An exposed β-strand lying beside helices poses a mixed chemical problem. Its backbone offers hydrogen bonds, while the side chains around it range from oily to charged, and a binder must repay the cost of stripping water from them. The target here was such a surface on prefoldin subunit beta from a Thorarchaeota archaeon, and the binder was a 64-residue miniprotein. Every structure and binding effect described here was predicted by computation, not measured.

Target sequence: MAQRLPPALEQEIQRFEALRREHETYQMMLQTLQNELSELKDTLEELGKQPDSTVTFKTIGQIMFRTEKAKLTEEMQDREKSIELRLGTLSKKREAVEAKLKELQAKIQIELGKANPRLQ

Starting binder: GLPDVPTPPTPIVAMEAMLAATPRTRKHARYRRRLRRQIRGAQRASRNAGIDPRPHYFYEPVPD

In silico complex, binder last:
Amino acid sequence: MAQRLPPALEQEIQRFEALRREHETYQMMLQTLQNELSELKDTLEELGKQPDSTVTFKTIGQIMFRTEKAKLTEEMQDREKSIELRLGTLSKKREAVEAKLKELQAKIQIELGKANPRLQ
Amino acid sequence: GLPDVPTPPTPIVAMEAMLAATPRTRKHARYRRRLRRQIRGAQRASRNAGIDPRPHYFYEPVPD
Repeated sequence: MAQRLPPALEQEIQRFEALRREHETYQMMLQTLQNELSELKDTLEELGKQPDSTVTFKTIGQIMFRTEKAKLTEEMQDREKSIELRLGTLSKKREAVEAKLKELQAKIQIELGKANPRLQ
Repeated sequence: GLPDVPTPPTPIVAMEAMLAATPRTRKHARYRRRLRRQIRGAQRASRNAGIDPRPHYFYEPVPD
């Protein structure tokens, strides 16, 4: 190949790919948390329609606990608040990576134009 | 003979039993759909890590 990219431009492309993978990680984490939040909201709504004496269960790993509706409701509400805070934090991190990606993509496109002028 | 101690159900088996016991009515449709999603998530986590570390919540709905 007669055309080779400058080493600095190759490093910028590698940095772009690393940021893109970071963005994909935040997207997956956000999707997982959004799904869990939806599950909690559904469970809280449906459980709210059940009598106070409803037999409720919590599982952790391989262990299942029978517990009281009031105690489970409080735990689920606490977890809901925790997930909402984590969603806000991760959304801000995703937005920061998106801004860096847009800036770096524009810089790389300009530098690619200089390295290969026939693409103009 | 020797007394038998029942094997405690795994979380997935317990959730599957709850799904089977929940009526297939419009009143319980959202709960049934959520429970199925919860079971699939636990199955995936068990295949990948052996044990799902997240808590899962469910209940015995009153039939009507």

At the outset, binder residues 56 to 59 formed a strand paired with the target's, and two binder helices lay against the surface nearby. Mutations always refer to the binder. Each mutant was compared with the parent sequence, meaning the best design up to that point.

## Mutant 1: H56L + Y59H

Binder H56 made a backbone hydrogen bond with target T59, and binder Y59 rested against target E46, L47, Q50, T54 and T56. The double mutant was predicted to bind far worse and could not be placed reliably. Histidine may have filled the site of Y59 poorly, although H56L could share the blame.

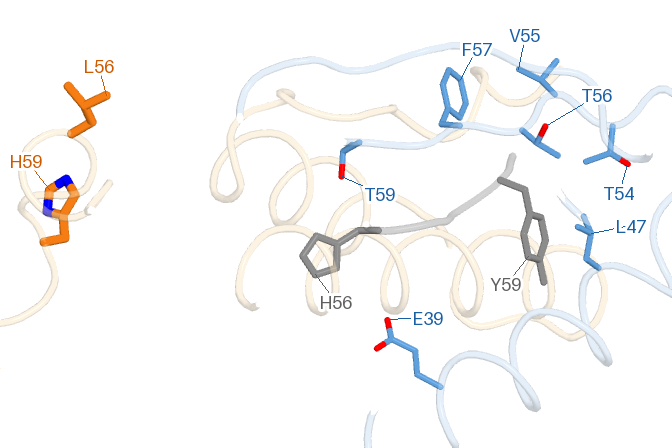
Y59H + H56L laid onto the parent's pose near target E39, L47, T56 and T59, with old side chains gray, new ones orange and target residues blue. Dashes in these pictures mark polar contacts in a single prediction; the text follows the consensus of the predictions, so the two can differ.

## Mutant 2: A14G + Y57F

Binder A14 grazed target M64. Binder Y57 lay among target L40, K58, L72, M76 and R79 and hydrogen-bonded to E75. The modelled interaction lost strength, and no dependable pose emerged. Phenylalanine lacks the hydroxyl for that bond and glycine tends to loosen helices, so either could have contributed.

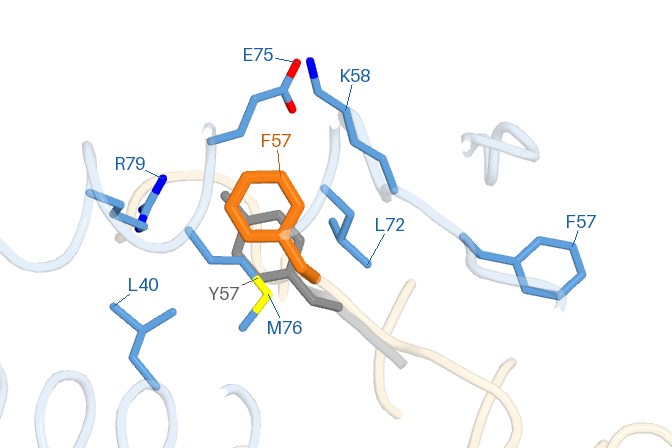
Y57F among target L40, K58, L72, E75, M76 and R79.

## Mutant 3: D52E + E60N

Binder D52 brushed target G61, while binder E60 shared a backbone hydrogen bond with target V55. Predicted affinity decreased, leaving the pose uncertain. The old contacts did not explain this, since asparagine could make the same backbone bond.

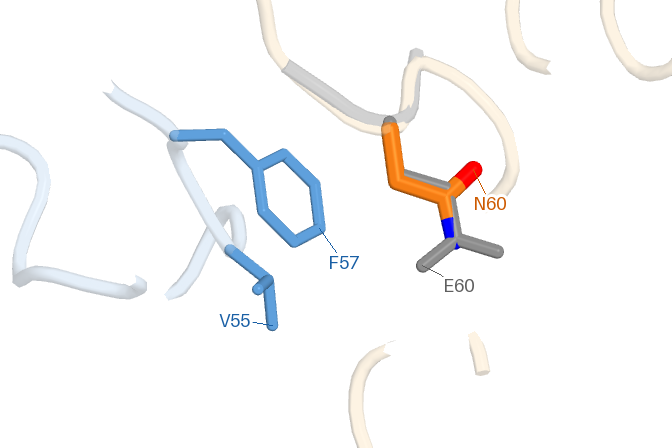
E60N beside target V55 and F57.

## Mutant 4: R37Y + D52E

Binder R37 and D52 made only marginal contact with target D42 and G61, respectively. Following these mutations, the computed complex was less stable and had no trustworthy geometry. Removing a positive charge near D42 may have hurt, but D52E had now appeared in two weaker mutants and was also suspect.

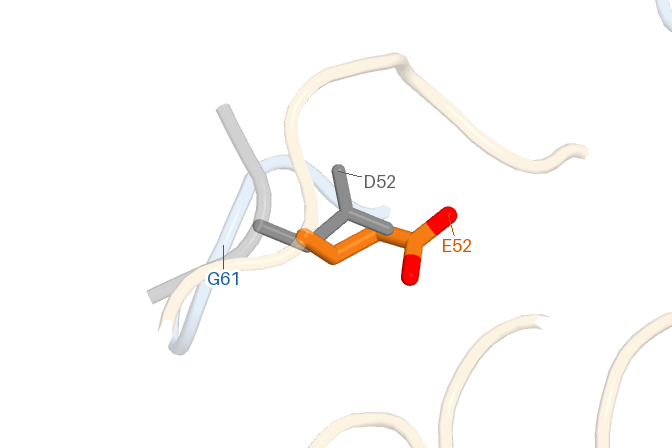
D52E near target G61.

## Mutant 5: F58V

Binder F58 paired its backbone with target F57 and leaned on both F57 and T59. Predicted binding trailed that of the parent sequence, with no convincing pose. Valine suits strands well, so the loss probably reflected the missing ring, which had covered more of the target.

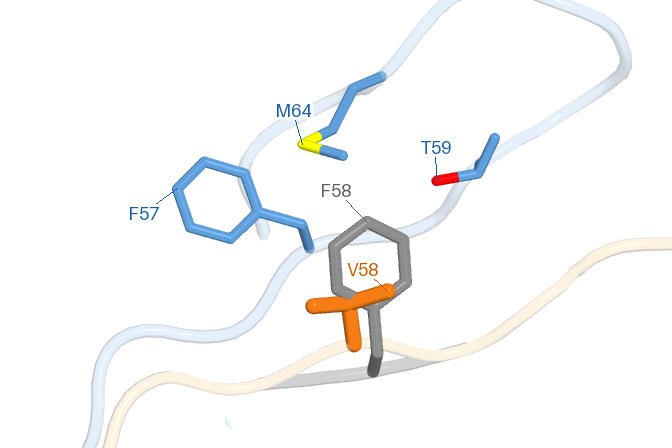
F58V beside target F57, T59 and M64.

## Mutant 6: P53V + Y59I

Binder P53 skimmed target I60, and binder Y59 occupied the site around target L47. This mutant was expected to bind worse, and its position was unresolved. Branched isoleucine may have been a poor substitute for a flat ring, or the loop may have missed its rigid proline.

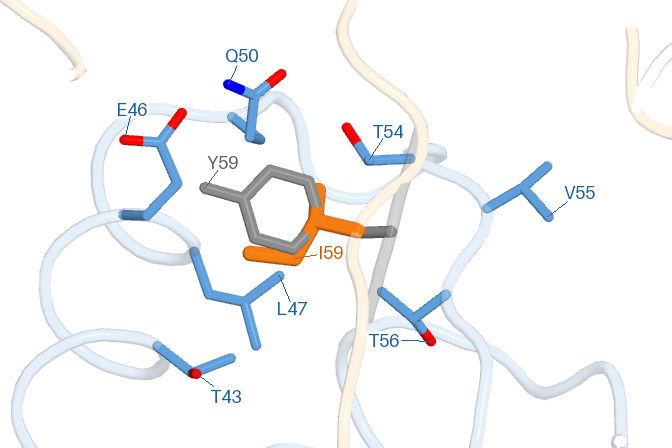
Y59I among target E46, L47, Q50, T54 and T56.

## Mutant 7: P6L + H56R

Binder P6 had no lasting contact, and binder H56 held target T59 through its backbone. The predicted interaction gained strength, making this the new parent sequence. R56 kept the strand pairing, added hydrogen bonding to T59 and formed a salt bridge with target E39, as did binder R54. Because L6 made no steady contact, arginine's charge and reach were the likelier cause, though neither mutation was tested alone.

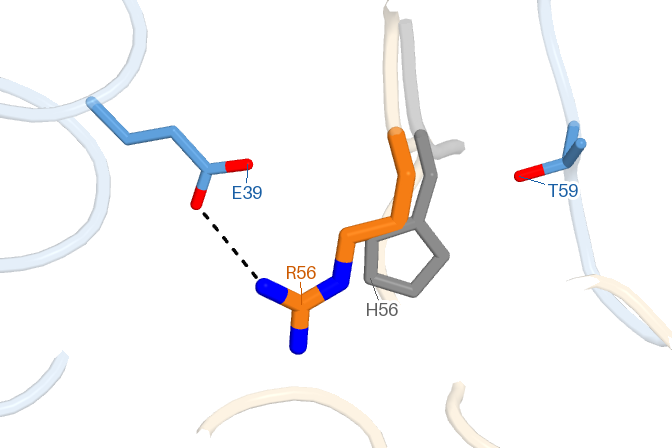
H56R with target E39 and T59.

## Mutant 8: Y31L + Y57F

Binder Y31 lay at the fringe of target E46, while binder Y57 still hydrogen-bonded to target E75 beside L40, K58, L72 and M76. Computed affinity decreased sharply, and no reliable pose was found. This second loss involving Y57F suggested that the hydroxyl mattered, although Y31L may have deepened it.

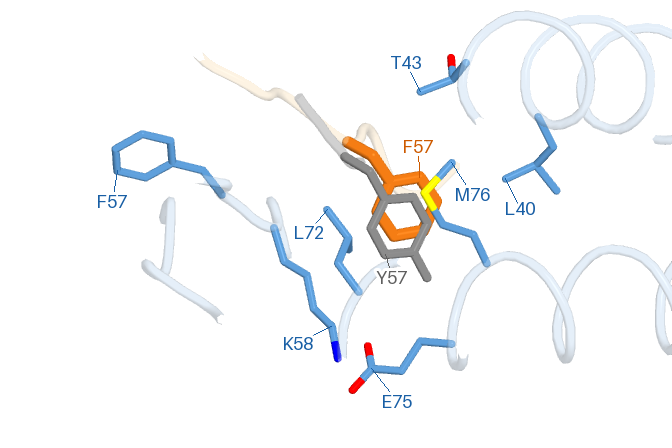
Y57F beside target L40, K58, L72, E75 and M76.

## Mutant 9: P11Q + R56Q

Binder P11 sat against target T59 and Q62, and binder R56 bonded to target E39 and T59. The resulting complex was predicted to be far less stable, with an uncertain arrangement. Neutral glutamine could not preserve the salt bridge at 56, and it may have been too polar for position 11.

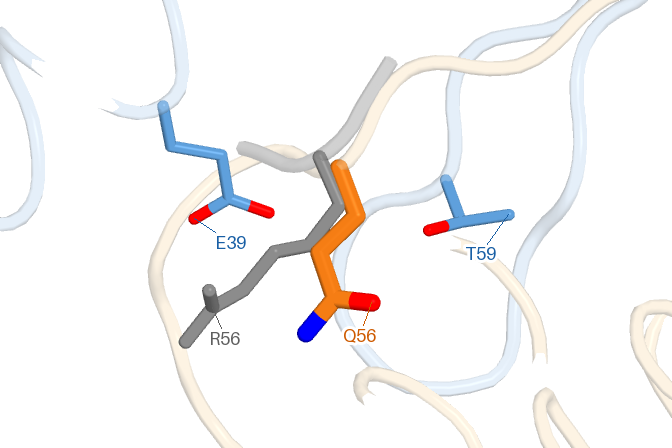
R56Q near target E39 and T59.

## Mutant 10: G41S + Y59F

Binder G41 had no regular partner, whereas binder Y59 touched target E46, L47, Q50, T54 and T56. Modelled binding surpassed that of the parent sequence, and both mutations were carried forward. F59 kept the same neighbors, while S41 just reached target E39 and binder R30 settled against target E46. Position 59 thus seemed to need a large ring but no hydroxyl. The gain might have come from easier burial of phenylalanine or from a firmer helix without glycine.

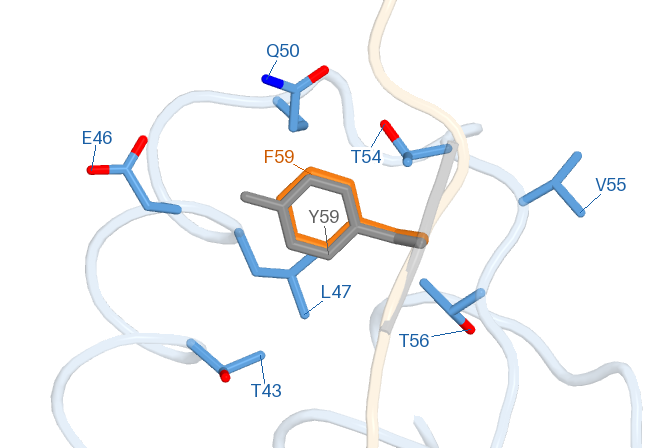
Y59F among target E46, L47, Q50, T54 and T56.

## Mutant 11: R37K + I51F

Binder R37 now formed a salt bridge with target D42, and binder I51 rested on target G61. The mutant was predicted to bind about equally and was not adopted. K37 preserved the bridge, whereas F51 lost steady contact. Either basic residue apparently served at 37, and the G61 contact seemed dispensable.

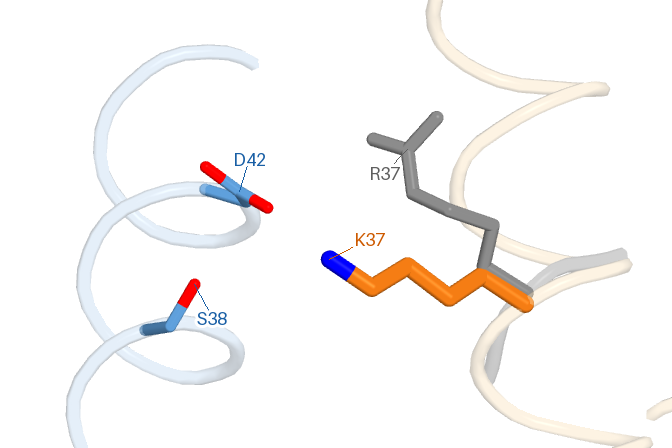
R37K near target S38 and D42.

## Mutant 12: P11F

Binder P11 lay against target T59 and Q62. With this single mutation the computed interaction gained strength, and the mutant became the parent sequence. F11 packed instead against target F57 and M64, a nonpolar patch that plausibly suited its broad ring.

The pose also adjusted. Binder L2 reached target F57 and made a backbone hydrogen bond to R66, while binder A14, M18 and R30 lost their contacts with target M64, F57 and E46, respectively. Binder R34 approached the like charge of target K49, so the gain was the net result of several changes.

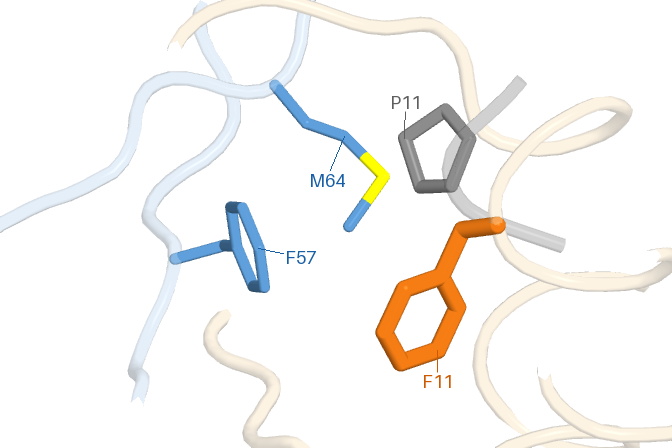
P11F with target F57 and M64, the old binder laid onto the new pose.

## Mutant 13: P8L + K27R

Binder P8 touched target M64, and binder K27 had no stable partner. Predicted affinity was maintained, so the parent sequence stayed. L8 reached target T59, Q62 and M64 and paired its backbone with Q62, while R27 remained unengaged. Binder S46 and A49 gained contacts with target Q62 and G61, but binder L2 lost its bond to target R66 and binder R34 left target K49. These exchanges may have cancelled out.

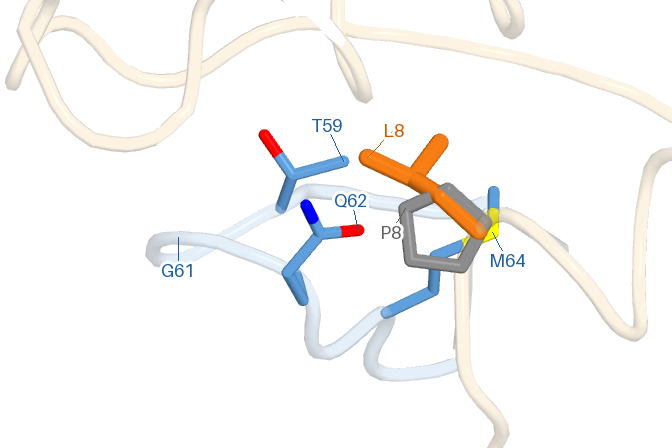
P8L beside target T59, G61, Q62 and M64.

## Mutant 14: E60V

Binder E60 was joined to target V55 by a backbone hydrogen bond. Following E60V, the modelled complex was about equally stable, and the mutation was set aside. Valine kept the bond and added side-chain contact with V55, while binder R34 slipped off target K49. The negative charge at 60 therefore appeared unnecessary.

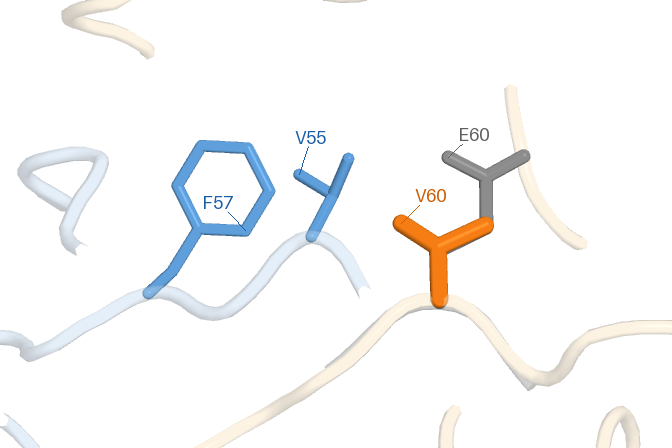
E60V beside target V55 and F57.

## Mutant 15: R54Q + Y57K

Binder R54 formed a salt bridge with target E36, despite lying near the positive target R79. Binder Y57 nestled among target L40, K58, L72 and M76 and hydrogen-bonded to E75 and R79. Predicted binding trailed the parent's by a wide margin, without a credible pose. The mutations removed both a bridge and a ring, and lysine may also have been repelled by target K58 and R79.

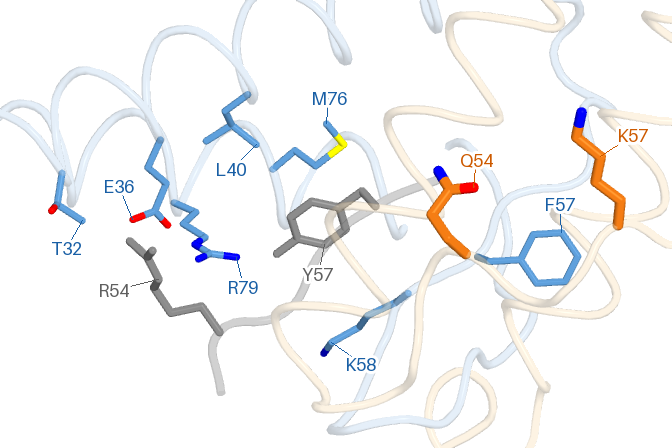
Y57K + R54Q laid onto the parent's pose near target E36, L40, K58, M76 and R79.

## Mutant 16: S46A

Binder S46 made no persistent contact with the target. The mutant was predicted to bind far worse. A46 was likewise unengaged, and the only contact lost was between binder R34 and target K49. That contact had also vanished in mutants of unchanged predicted affinity, so the drop remained unexplained.

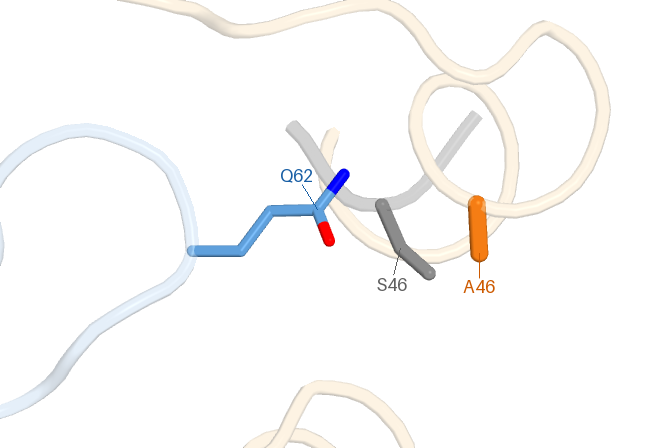
S46A near target Q62, the old binder laid onto the new pose.

## Mutant 17: Q43E + E60V

Binder Q43 had no steady partner, and binder E60 bonded through its backbone to target V55. The computed interaction roughly kept the strength of the parent's, and neither mutation was retained. E43 found no partner, V60 again added packing against V55, and binder R34 again left target K49. As with E60V alone, the extra packing brought no evident benefit.

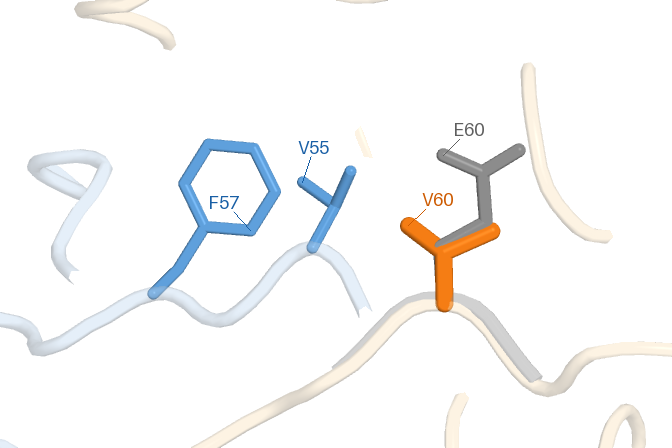
E60V with target V55 and F57.

## What the target wants

The best design was mutant 12, carrying P6L + P11F + G41S + H56R + Y59F. It had a confidently modelled interface and was predicted to bind far better than the starting binder.

Final binder: GLPDVLTPPTFIVAMEAMLAATPRTRKHARYRRRLRRQIRSAQRASRNAGIDPRPRYFFEPVPD

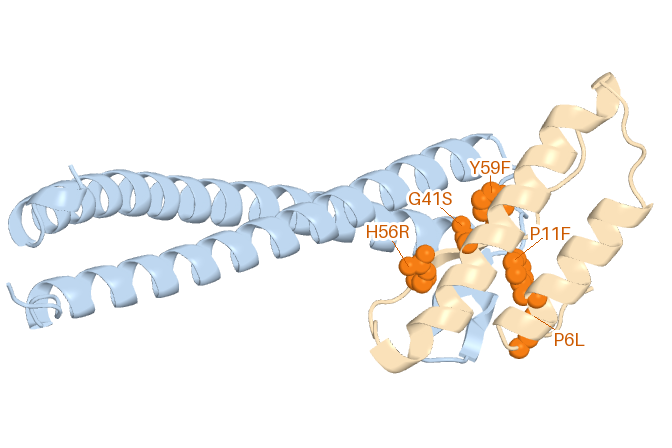
The final complex, with the target pale blue, the binder pale orange and side chains that differ from the start shown as orange spheres.

The predictions favored a binder strand paired with the backbone of target V55, F57 and T59 and carrying three aromatic side chains. These were tyrosine at 57, hydrogen-bonding to target E75 and R79, phenylalanine at 58 over target T59 and M64, and phenylalanine at 59 against target L47 and its neighbors. They also favored arginines at binder 54 and 56, facing target E36 and E39, and basic residues at 34 and 37, which finally bridged to target E46.

The target's F57 and M64 patch suited nonpolar cover, most clearly from binder F11, with L2, L6 and P8 alongside. Binder position 60 contributed mainly its backbone.

The predictions disfavored F58V and, for unclear reasons, S46A. On evidence from double mutants only, they also argued against replacing Y57, placing histidine or isoleucine at 59, neutralizing R54 or R56, and introducing D52E. Added contacts alone did not ensure stronger predicted binding.